The target was a HicB family protein from Tannerella, or possibly one domain of it. The site considered here was made mostly of β-strands and adjoining loops, with a small contribution from a helix, and it mixed aromatic side chains with charged ones.

Target sequence: MTQIEIILERSKDFWWAYSTNVEGINGGGETEEAARREVLQCIELQKELGNLSAHETYKPVFHYAAVELCAY

The binder was an antibody Fv, with this starting sequence: VH: QITLKESGPTLVKPTQTLTLTCTFSGFSLSDPRILLSWIRQPPGKALEWLALIQGAVFILNNPSLKSRLTVTKDTSKNQVVLTMTNMDPVDTATYYCARGGFYSPPDYWGQGTLVTVSS VL: DIQMTQSPSSLSTSVGDRVTITCRASQGIDNELAWYQQKPGKAPKLLIYEASKLQSGVASRFSGSGSGTDFTFTISSLQPEDVATYFCQQHLSPNPTFGQGTKLEIK

Folding the sequences together gives this model.
Amino acid sequence: MTQIEIILERSKDFWWAYSTNVEGINGGGETEEAARREVLQCIELQKELGNLSAHETYKPVFHYAAVELCAY
Amino acid sequence: QITLKESGPTLVKPTQTLTLTCTFSGFSLSDPRILLSWIRQPPGKALEWLALIQGAVFILNNPSLKSRLTVTKDTSKNQVVLTMTNMDPVDTATYYCARGGFYSPPDYWGQGTLVTVSS
Amino acid sequence: DIQMTQSPSSLSTSVGDRVTITCRASQGIDNELAWYQQKPGKAPKLLIYEASKLQSGVASRFSGSGSGTDFTFTISSLQPEDVATYFCQQHLSPNPTFGQGTKLEIK
């Protein structure tokens, strides 16, 4: 099982998501849920395109950017 | 050095499709924290945002133009292509591509290309 | 859409004068406001972001202030090279909007 490390980073009206260890994995949305969904769809797209193995299980691991963590 | 340059036709007839290319260097869209935008400015008027591109796959279009806009990317060539359908004389403008980030507005701009839409 | 309204539309003043331009947002945008300089035939140049933060390499005579809906851009002592159009941009949302611009000239 290969972990994909993903940062969730909020600007005021928008959430950005991007991987720190796998190139080409990113997304965004008006809510945290939407950004998470976009990134998961991006992983599936990369498997369909052959950039990720279709036979491997990838575990997305989400982290908040440091600025957002301070807001909690 | 970070540079961006817009290229494409300078004259388009009404109803035709406009295709513009942004060629950039000094950065890569593989960096997902970089946002590239298409922005236009009609002569003597305010700038209008058209599209925003994050990384390899995420694209956000201006809702008022969404049905007319298509953006495609070729990260191996450092190029982003804007396609805009059904051009009208009101779409006459200078078209820019520009680079910014999640918290910053665009700070690197191409020189712009004037596109005139007329019979 | 968040509409941005600038005042004045044009301004003619003398070298050395203090210049003040205002920008009003149609709804609250906290400090998510940028100011640009644009010379004829050139791309915009970012001067100020987050209402008051000076972009790297920008002269210190330029400043910005404000929050919420009302913002001010100031040139403390106008120089000949500052002749340009200045405009604001909100960047609170992924749909940025721009002010119509203020044309600055020297008498």

Residues are numbered sequentially along each chain, not by an antibody convention. All structures and binding effects described here were computed, and none was measured. Each round edited the working design, meaning the best variant up to that point, and was judged against it.

## Round 1: heavy-chain Q54S/light-chain L92Y

This round shortened heavy-chain Q54 in CDR-H2 to serine and enlarged light-chain L92 in CDR-L3 to tyrosine. The starting design could not be placed reliably on the target, so what either residue touched was unknown. The pair was predicted to be deleterious and was set aside. The variant's placement was also uncertain, and neither edit could be blamed alone.

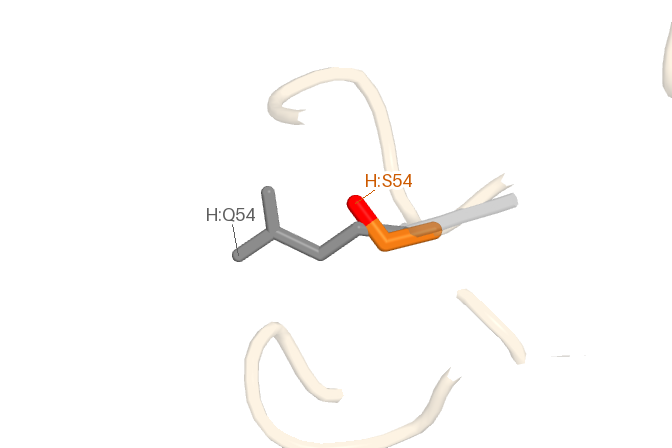
Heavy-chain Q54S, with the old binder laid onto the new pose, the old side chain gray and the new one orange; target residues, blue in other close-ups, are too distant to appear. These views use one predicted model apiece and draw its polar contacts as dashes; a bond that most other predictions lack is treated as absent in the text.

## Round 2: heavy-chain Q54T/light-chain E32D

Threonine replaced heavy-chain Q54, while light-chain E32 in CDR-L1 became the shorter acid, aspartate. Neither original residue had a known partner. The variant was expected to be a weaker binder, and it offered no dependable interface from which to tell why.

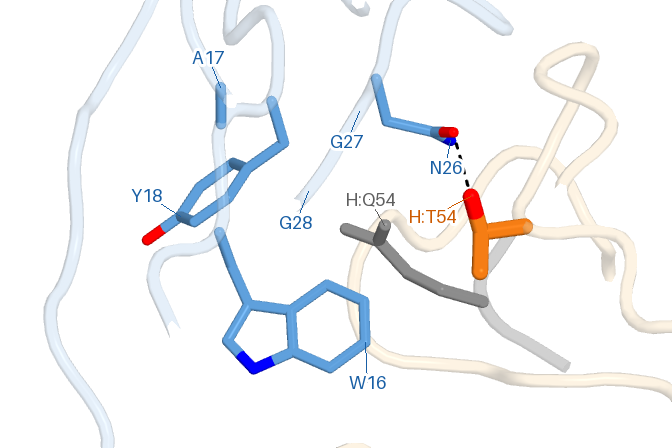
Heavy-chain Q54T beside target W16, A17, Y18, N26, G27 and G28.

## Round 3: heavy-chain S30N

In CDR-H1, heavy-chain S30, whose contacts were undefined, exchanged its hydroxyl for the larger amide of asparagine. The edit was predicted to be damaging. No contacts could be assigned to the asparagine either, and serine stayed.

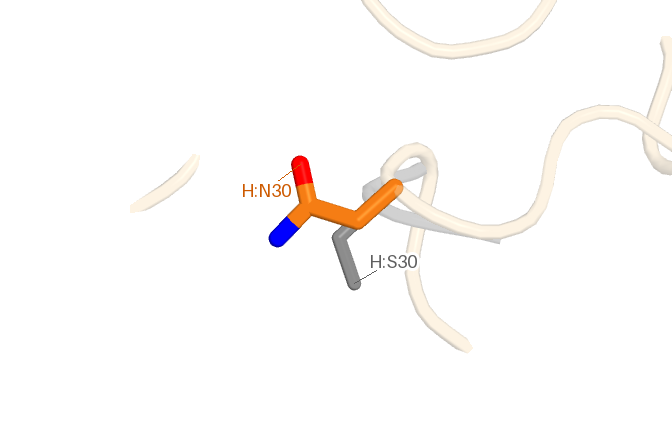
Heavy-chain S30N, with the old binder laid onto the new pose and no target residue near enough to draw.

## Round 4: heavy-chain F58S

Heavy-chain F58 in CDR-H2, also without established contacts, became serine. A weaker binder was expected, so phenylalanine was retained. Removing a broad nonpolar ring may have cost packing, although the modelled complex was too uncertain to show it.

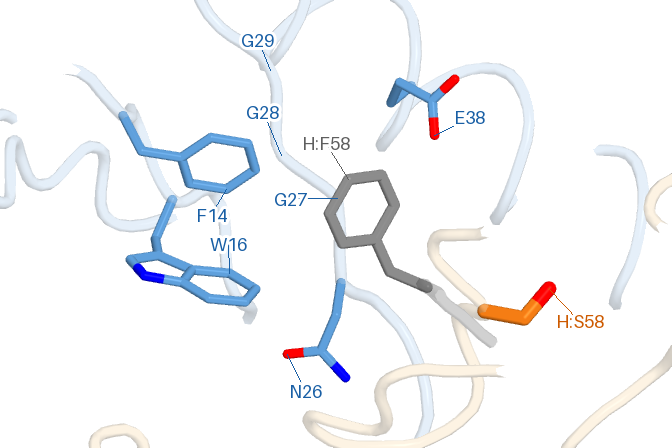
Heavy-chain F58S with target F14, W16, N26, G27, G28, G29 and E38.

## Round 5: heavy-chain Q54T

Threonine was now introduced alone at heavy-chain Q54, whose partners remained unknown. It was predicted to be deleterious even without the light-chain edit of round 2. Its shorter reach was a possible cause, but no trustworthy pose was available to confirm that.

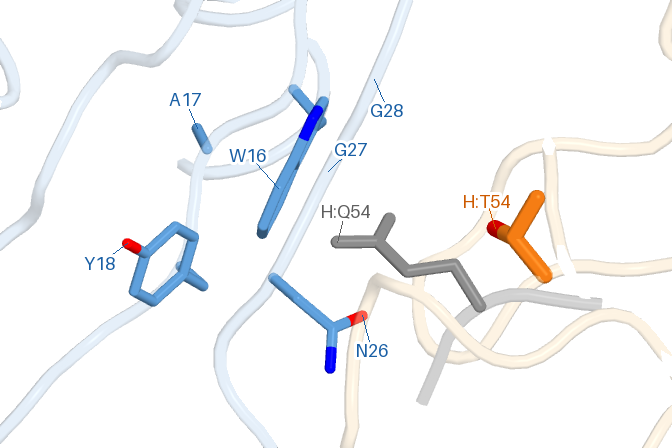
Heavy-chain Q54T as a single edit, near target W16, A17, Y18, N26, G27 and G28.

## Round 6: light-chain D30W

A bulky tryptophan took the place of light-chain D30, a CDR-L1 acid with no assignable contacts. The change was predicted to be damaging. With the binding geometry unresolved, the lost charge could not be distinguished from the added bulk as a cause.

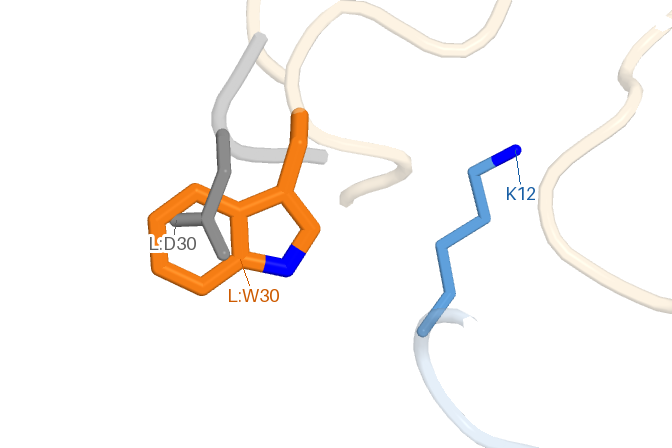
Light-chain D30W with target K12.

## Round 7: light-chain E32R

This edit reversed the charge of light-chain E32, whose position against the target was undetermined. The arginine variant was expected to be a weaker binder, and glutamate was kept. No reliable contacts emerged to explain the result.

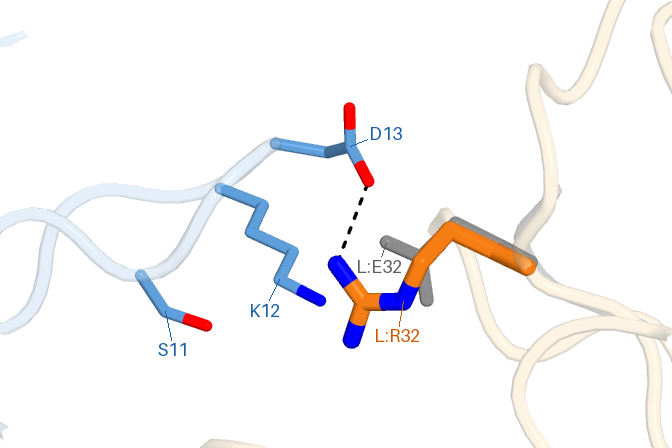
Light-chain E32R near target S11, K12 and D13, with the old binder laid onto the new pose.

## Round 8: heavy-chain F102Y

Heavy-chain F102 in CDR-H3, with no partners defined, gained a hydroxyl on its ring. The addition was predicted to be deleterious. The variant had no settled orientation on the target, so a preference for a wholly nonpolar ring was only a conjecture.

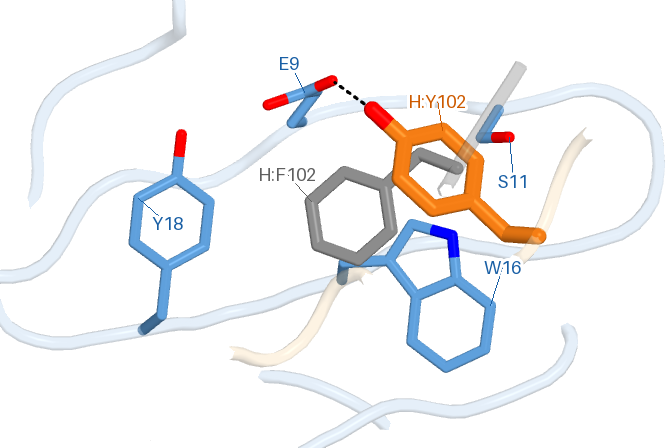
Heavy-chain F102Y among target E9, S11, W16 and Y18.

## Round 9: heavy-chain F102Q

The same phenylalanine, its contacts still unknown, was replaced by a flexible, polar glutamine. This too was predicted to be damaging, and the pose stayed uncertain. Both replacements added polarity, which suggested that the position favored a hydrophobic side chain.

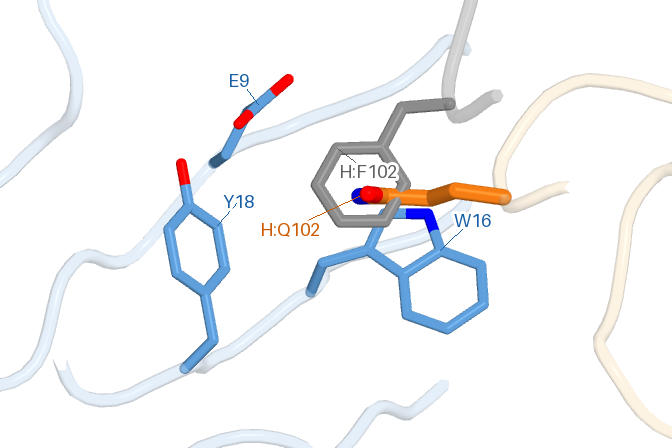
Heavy-chain F102Q with target E9, W16 and Y18.

## Round 10: light-chain S93E

Glutamate brought a negative charge to light-chain S93, a CDR-L3 residue with no identified partner. The result was expected to be a weaker binder. Its interface was too poorly defined to supply a reason.

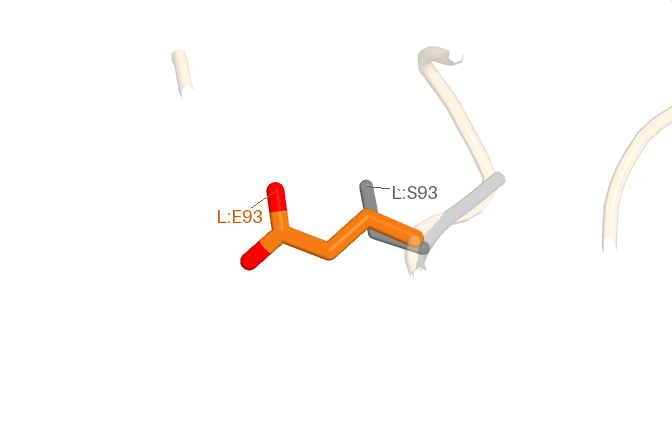
Light-chain S93E, with the old binder laid onto the new pose and no target residue within drawing range.

## Round 11: heavy-chain Y103F

Heavy-chain Y103 in CDR-H3, whose contacts could not be read, lost its hydroxyl but kept its ring. The loss was predicted to be deleterious. The hydroxyl may have served in hydrogen bonding, though neither pose was firm enough to tell. The starting sequence remained the working design.

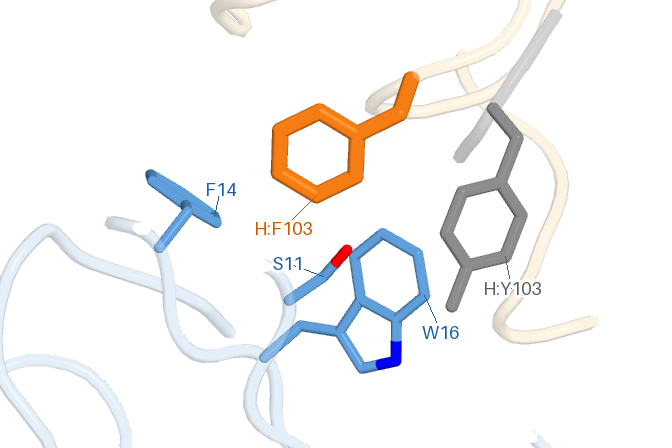
Heavy-chain Y103F near target S11, F14 and W16, with the old binder laid onto the new pose.

## Round 12: light-chain H91D

Aspartate replaced light-chain H91, a CDR-L3 residue with no identified partner. The edit was predicted to be advantageous and entered the working design.

The Fv now adopted a well-defined pose, in which light-chain D91 formed a salt bridge with K12 in a target loop. Histidine is mostly uncharged at neutral pH, whereas aspartate offers lysine a full opposite charge. That pairing probably helped anchor the antibody in one orientation. Placement seemed to matter, since an acid just two positions away had been unfavorable in round 10.

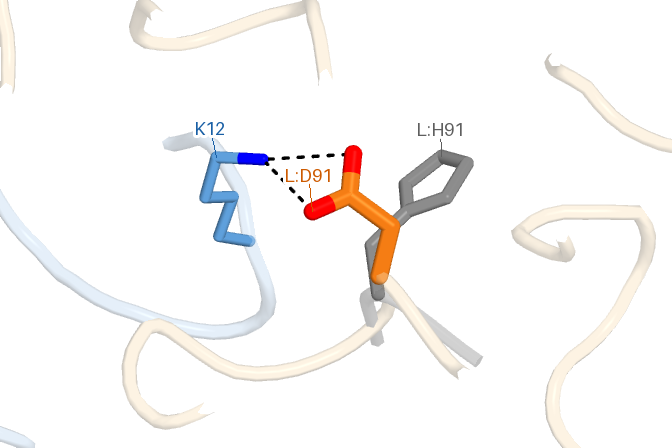
Light-chain H91D with target K12.

## Round 13: heavy-chain V57G

Heavy-chain V57 in CDR-H2 had rested against target C42 and L45, and glycine removed its side chain altogether. The variant was expected to be a much stronger binder and became the working design.

The glycine itself only grazed target N26, but contacts shifted elsewhere. Heavy-chain F58 now lay against N26, while heavy-chain Q54 gave up both its packing and a backbone hydrogen bond with that target residue. Heavy-chain R33 moved its packing from target Y18 to E9. Glycine takes little room and allows backbone angles that valine disfavors, so it probably let the loop settle differently on the strands. The valine's hydrophobic contacts were apparently worth less than this rearrangement.

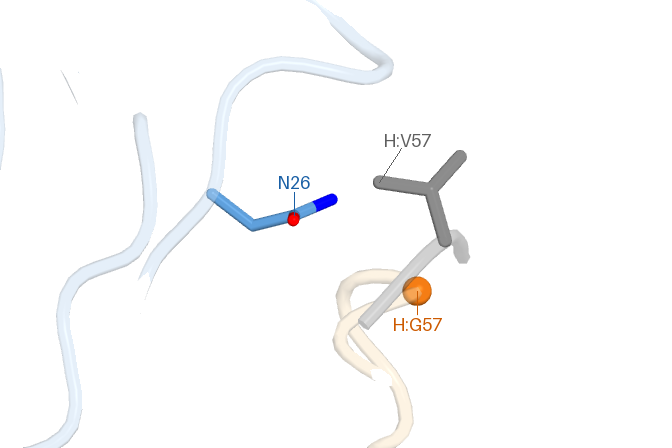
Heavy-chain V57G beside target N26, with the old binder laid onto the new pose.

## Round 14: heavy-chain Q54V

Heavy-chain Q54, which lay against target W16, was changed to nonpolar valine. The edit was predicted to be damaging and was dropped.

Valine still touched W16, but nearby heavy-chain L52 lost its contact with that tryptophan. Serine, threonine and valine are all shorter than glutamine, and each had appeared here in a less favorable variant, although serine was never tried alone. A longer side chain may therefore have supported the packing around W16 better than added hydrophobicity could.

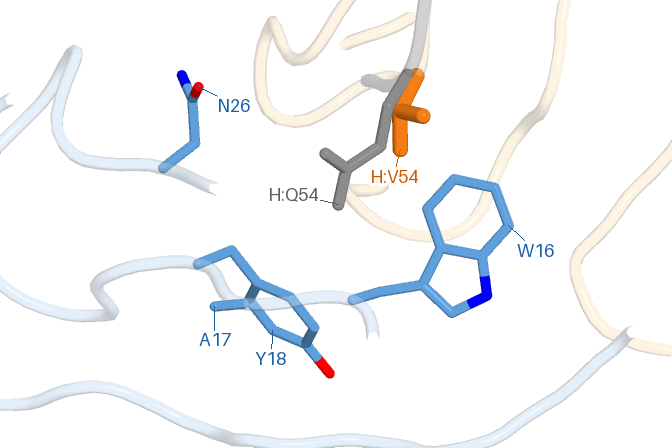
Heavy-chain Q54V with target W16, A17, Y18 and N26.

## Round 15: heavy-chain F102Y

Tyrosine was tried again at heavy-chain F102, which now nestled among target E9, S11, W16 and Y18 and made a backbone hydrogen bond with S11. It was predicted to be strongly deleterious, and phenylalanine stayed.

The variant could no longer be positioned reliably on the target. A ring so closely surrounded may have had no room for a hydroxyl, or no partner to compensate for burying it. A poor tolerance of polar groups would also fit the tyrosine and glutamine results of rounds 8 and 9.

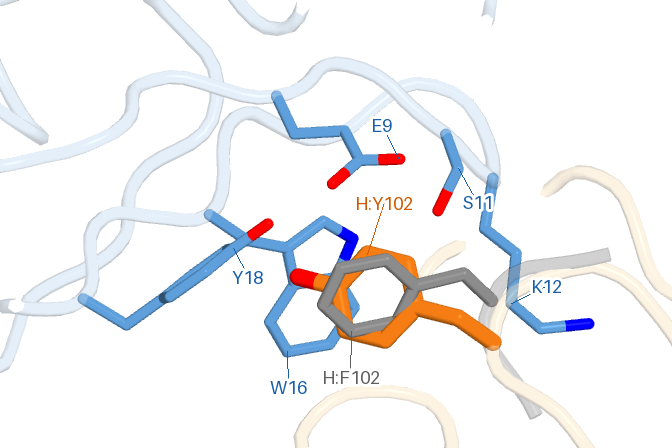
Heavy-chain F102Y among target E9, S11, K12, W16 and Y18, with the variant laid onto the earlier design's pose.

## Round 16: light-chain L92R/N95R

Two arginines were placed in CDR-L3. Light-chain L92 had leaned on target D13 and shared a backbone-to-backbone hydrogen bond with it, while light-chain N95 had made no persistent target contact. Together the edits were predicted to be beneficial, and both were carried forward.

Light-chain R95 formed a salt bridge with E30 in a target loop, whereas light-chain R92 merely brushed target K12 and D13. Arginine's length and charge plausibly let it engage an acid that asparagine had left unused, but this round alone could not apportion the gain.

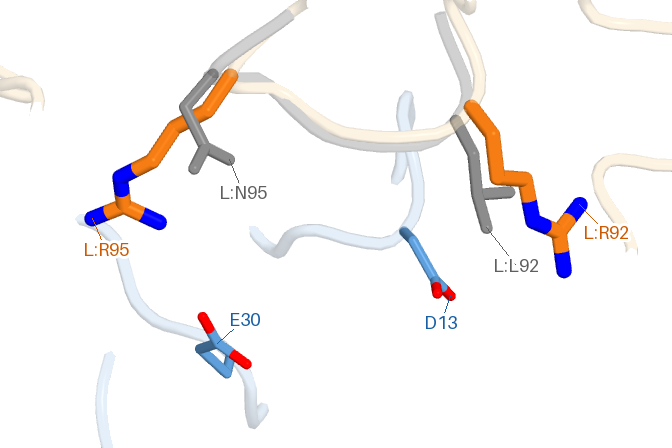
Light-chain L92R/N95R with target D13 and E30.

## Round 17: light-chain R92L

Light-chain R92, in only glancing contact with target K12 and D13, was returned to leucine. The reversal was predicted to be neutral, and the working design kept its arginine.

Leucine packed against target D13 once more. Because this variant differed from the round 13 design only by light-chain N95R, it pointed to that edit, and presumably its salt bridge, as the source of the gain in round 16.

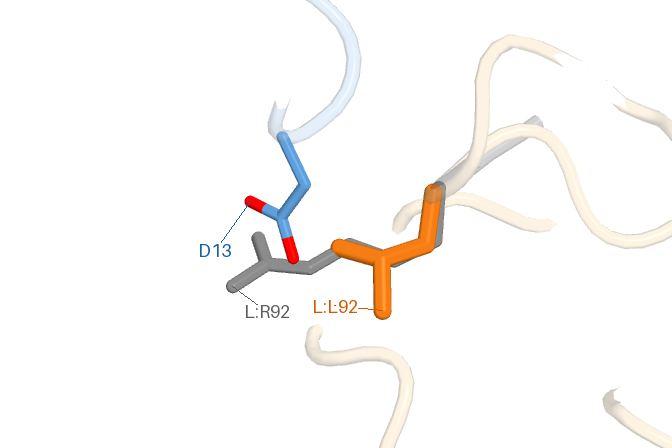
Light-chain R92L beside target D13.

## Round 18: heavy-chain Y103H

Heavy-chain Y103, which hydrogen-bonded to target E9 and rested on S11, became the smaller histidine. A much weaker binder was expected, and the edit was not kept.

Histidine made hydrogen bonds with both E9 and S11, but the packing on S11 disappeared and the wider interface shifted. Heavy-chain L52 lost target W16, heavy-chain A56 lost target Y18, and heavy-chain R33 moved its packing from target E9 back to Y18. Heavy-chain Q54 and F58 picked up target N26 and E38, respectively. The added hydrogen bonding apparently could not offset this disturbance. Since phenylalanine had also been unfavorable, the position probably needed tyrosine's full ring and hydroxyl together.

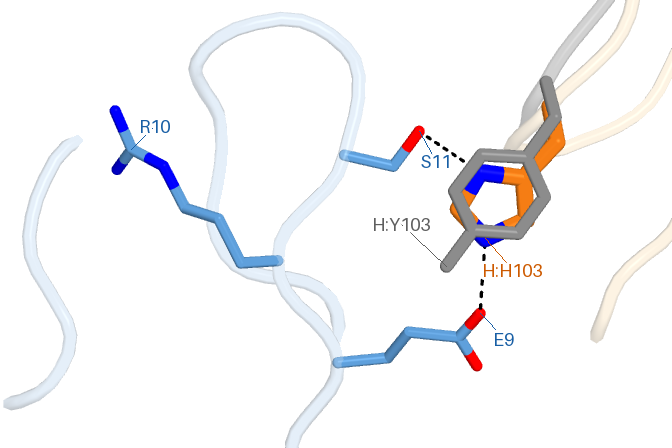
Heavy-chain Y103H with target E9, R10 and S11.

## The resulting design and the target's preferences

The best design overall was that of round 16, carrying heavy-chain V57G and light-chain H91D/L92R/N95R. It was expected to be a much stronger binder than the start, and its interface was modelled with confidence.

Final sequence: VH: QITLKESGPTLVKPTQTLTLTCTFSGFSLSDPRILLSWIRQPPGKALEWLALIQGAGFILNNPSLKSRLTVTKDTSKNQVVLTMTNMDPVDTATYYCARGGFYSPPDYWGQGTLVTVSS VL: DIQMTQSPSSLSTSVGDRVTITCRASQGIDNELAWYQQKPGKAPKLLIYEASKLQSGVASRFSGSGSGTDFTFTISSLQPEDVATYFCQQDRSPRPTFGQGTKLEIK

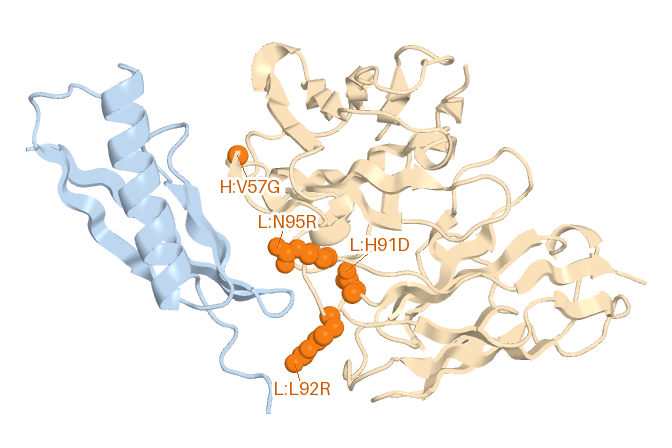
The whole final complex, with the target pale blue, the binder pale orange and the side chains that differ from the start as orange spheres.

The predictions favored a largely nonpolar cover over the target's aromatic strand residues. Heavy-chain L35, L52, Q54, F58, L60 and F102, together with light-chain P94, gathered around target W16. Heavy-chain F58 and L60 also met target F14, while heavy-chain P32, A56 and F102 met target Y18.

Around this core, they favored matched charges: an acid at light-chain 91 for target K12, and a long basic side chain at light-chain 95 for target E30. Target K12 also made backbone hydrogen bonds with heavy-chain G101 and S104, and target E9 was held by a salt bridge from heavy-chain R33 and a hydrogen bond from heavy-chain Y103. Light-chain 92 accepted either leucine or arginine.

In the heavy chain, the predictions preferred glycine at 57, glutamine at 54, phenylalanine at 58 and 102, and tyrosine at 103. They argued against valine at 57, shortening 54, removing the ring at 58, adding polarity at 102, and substituting even a similar aromatic residue at 103.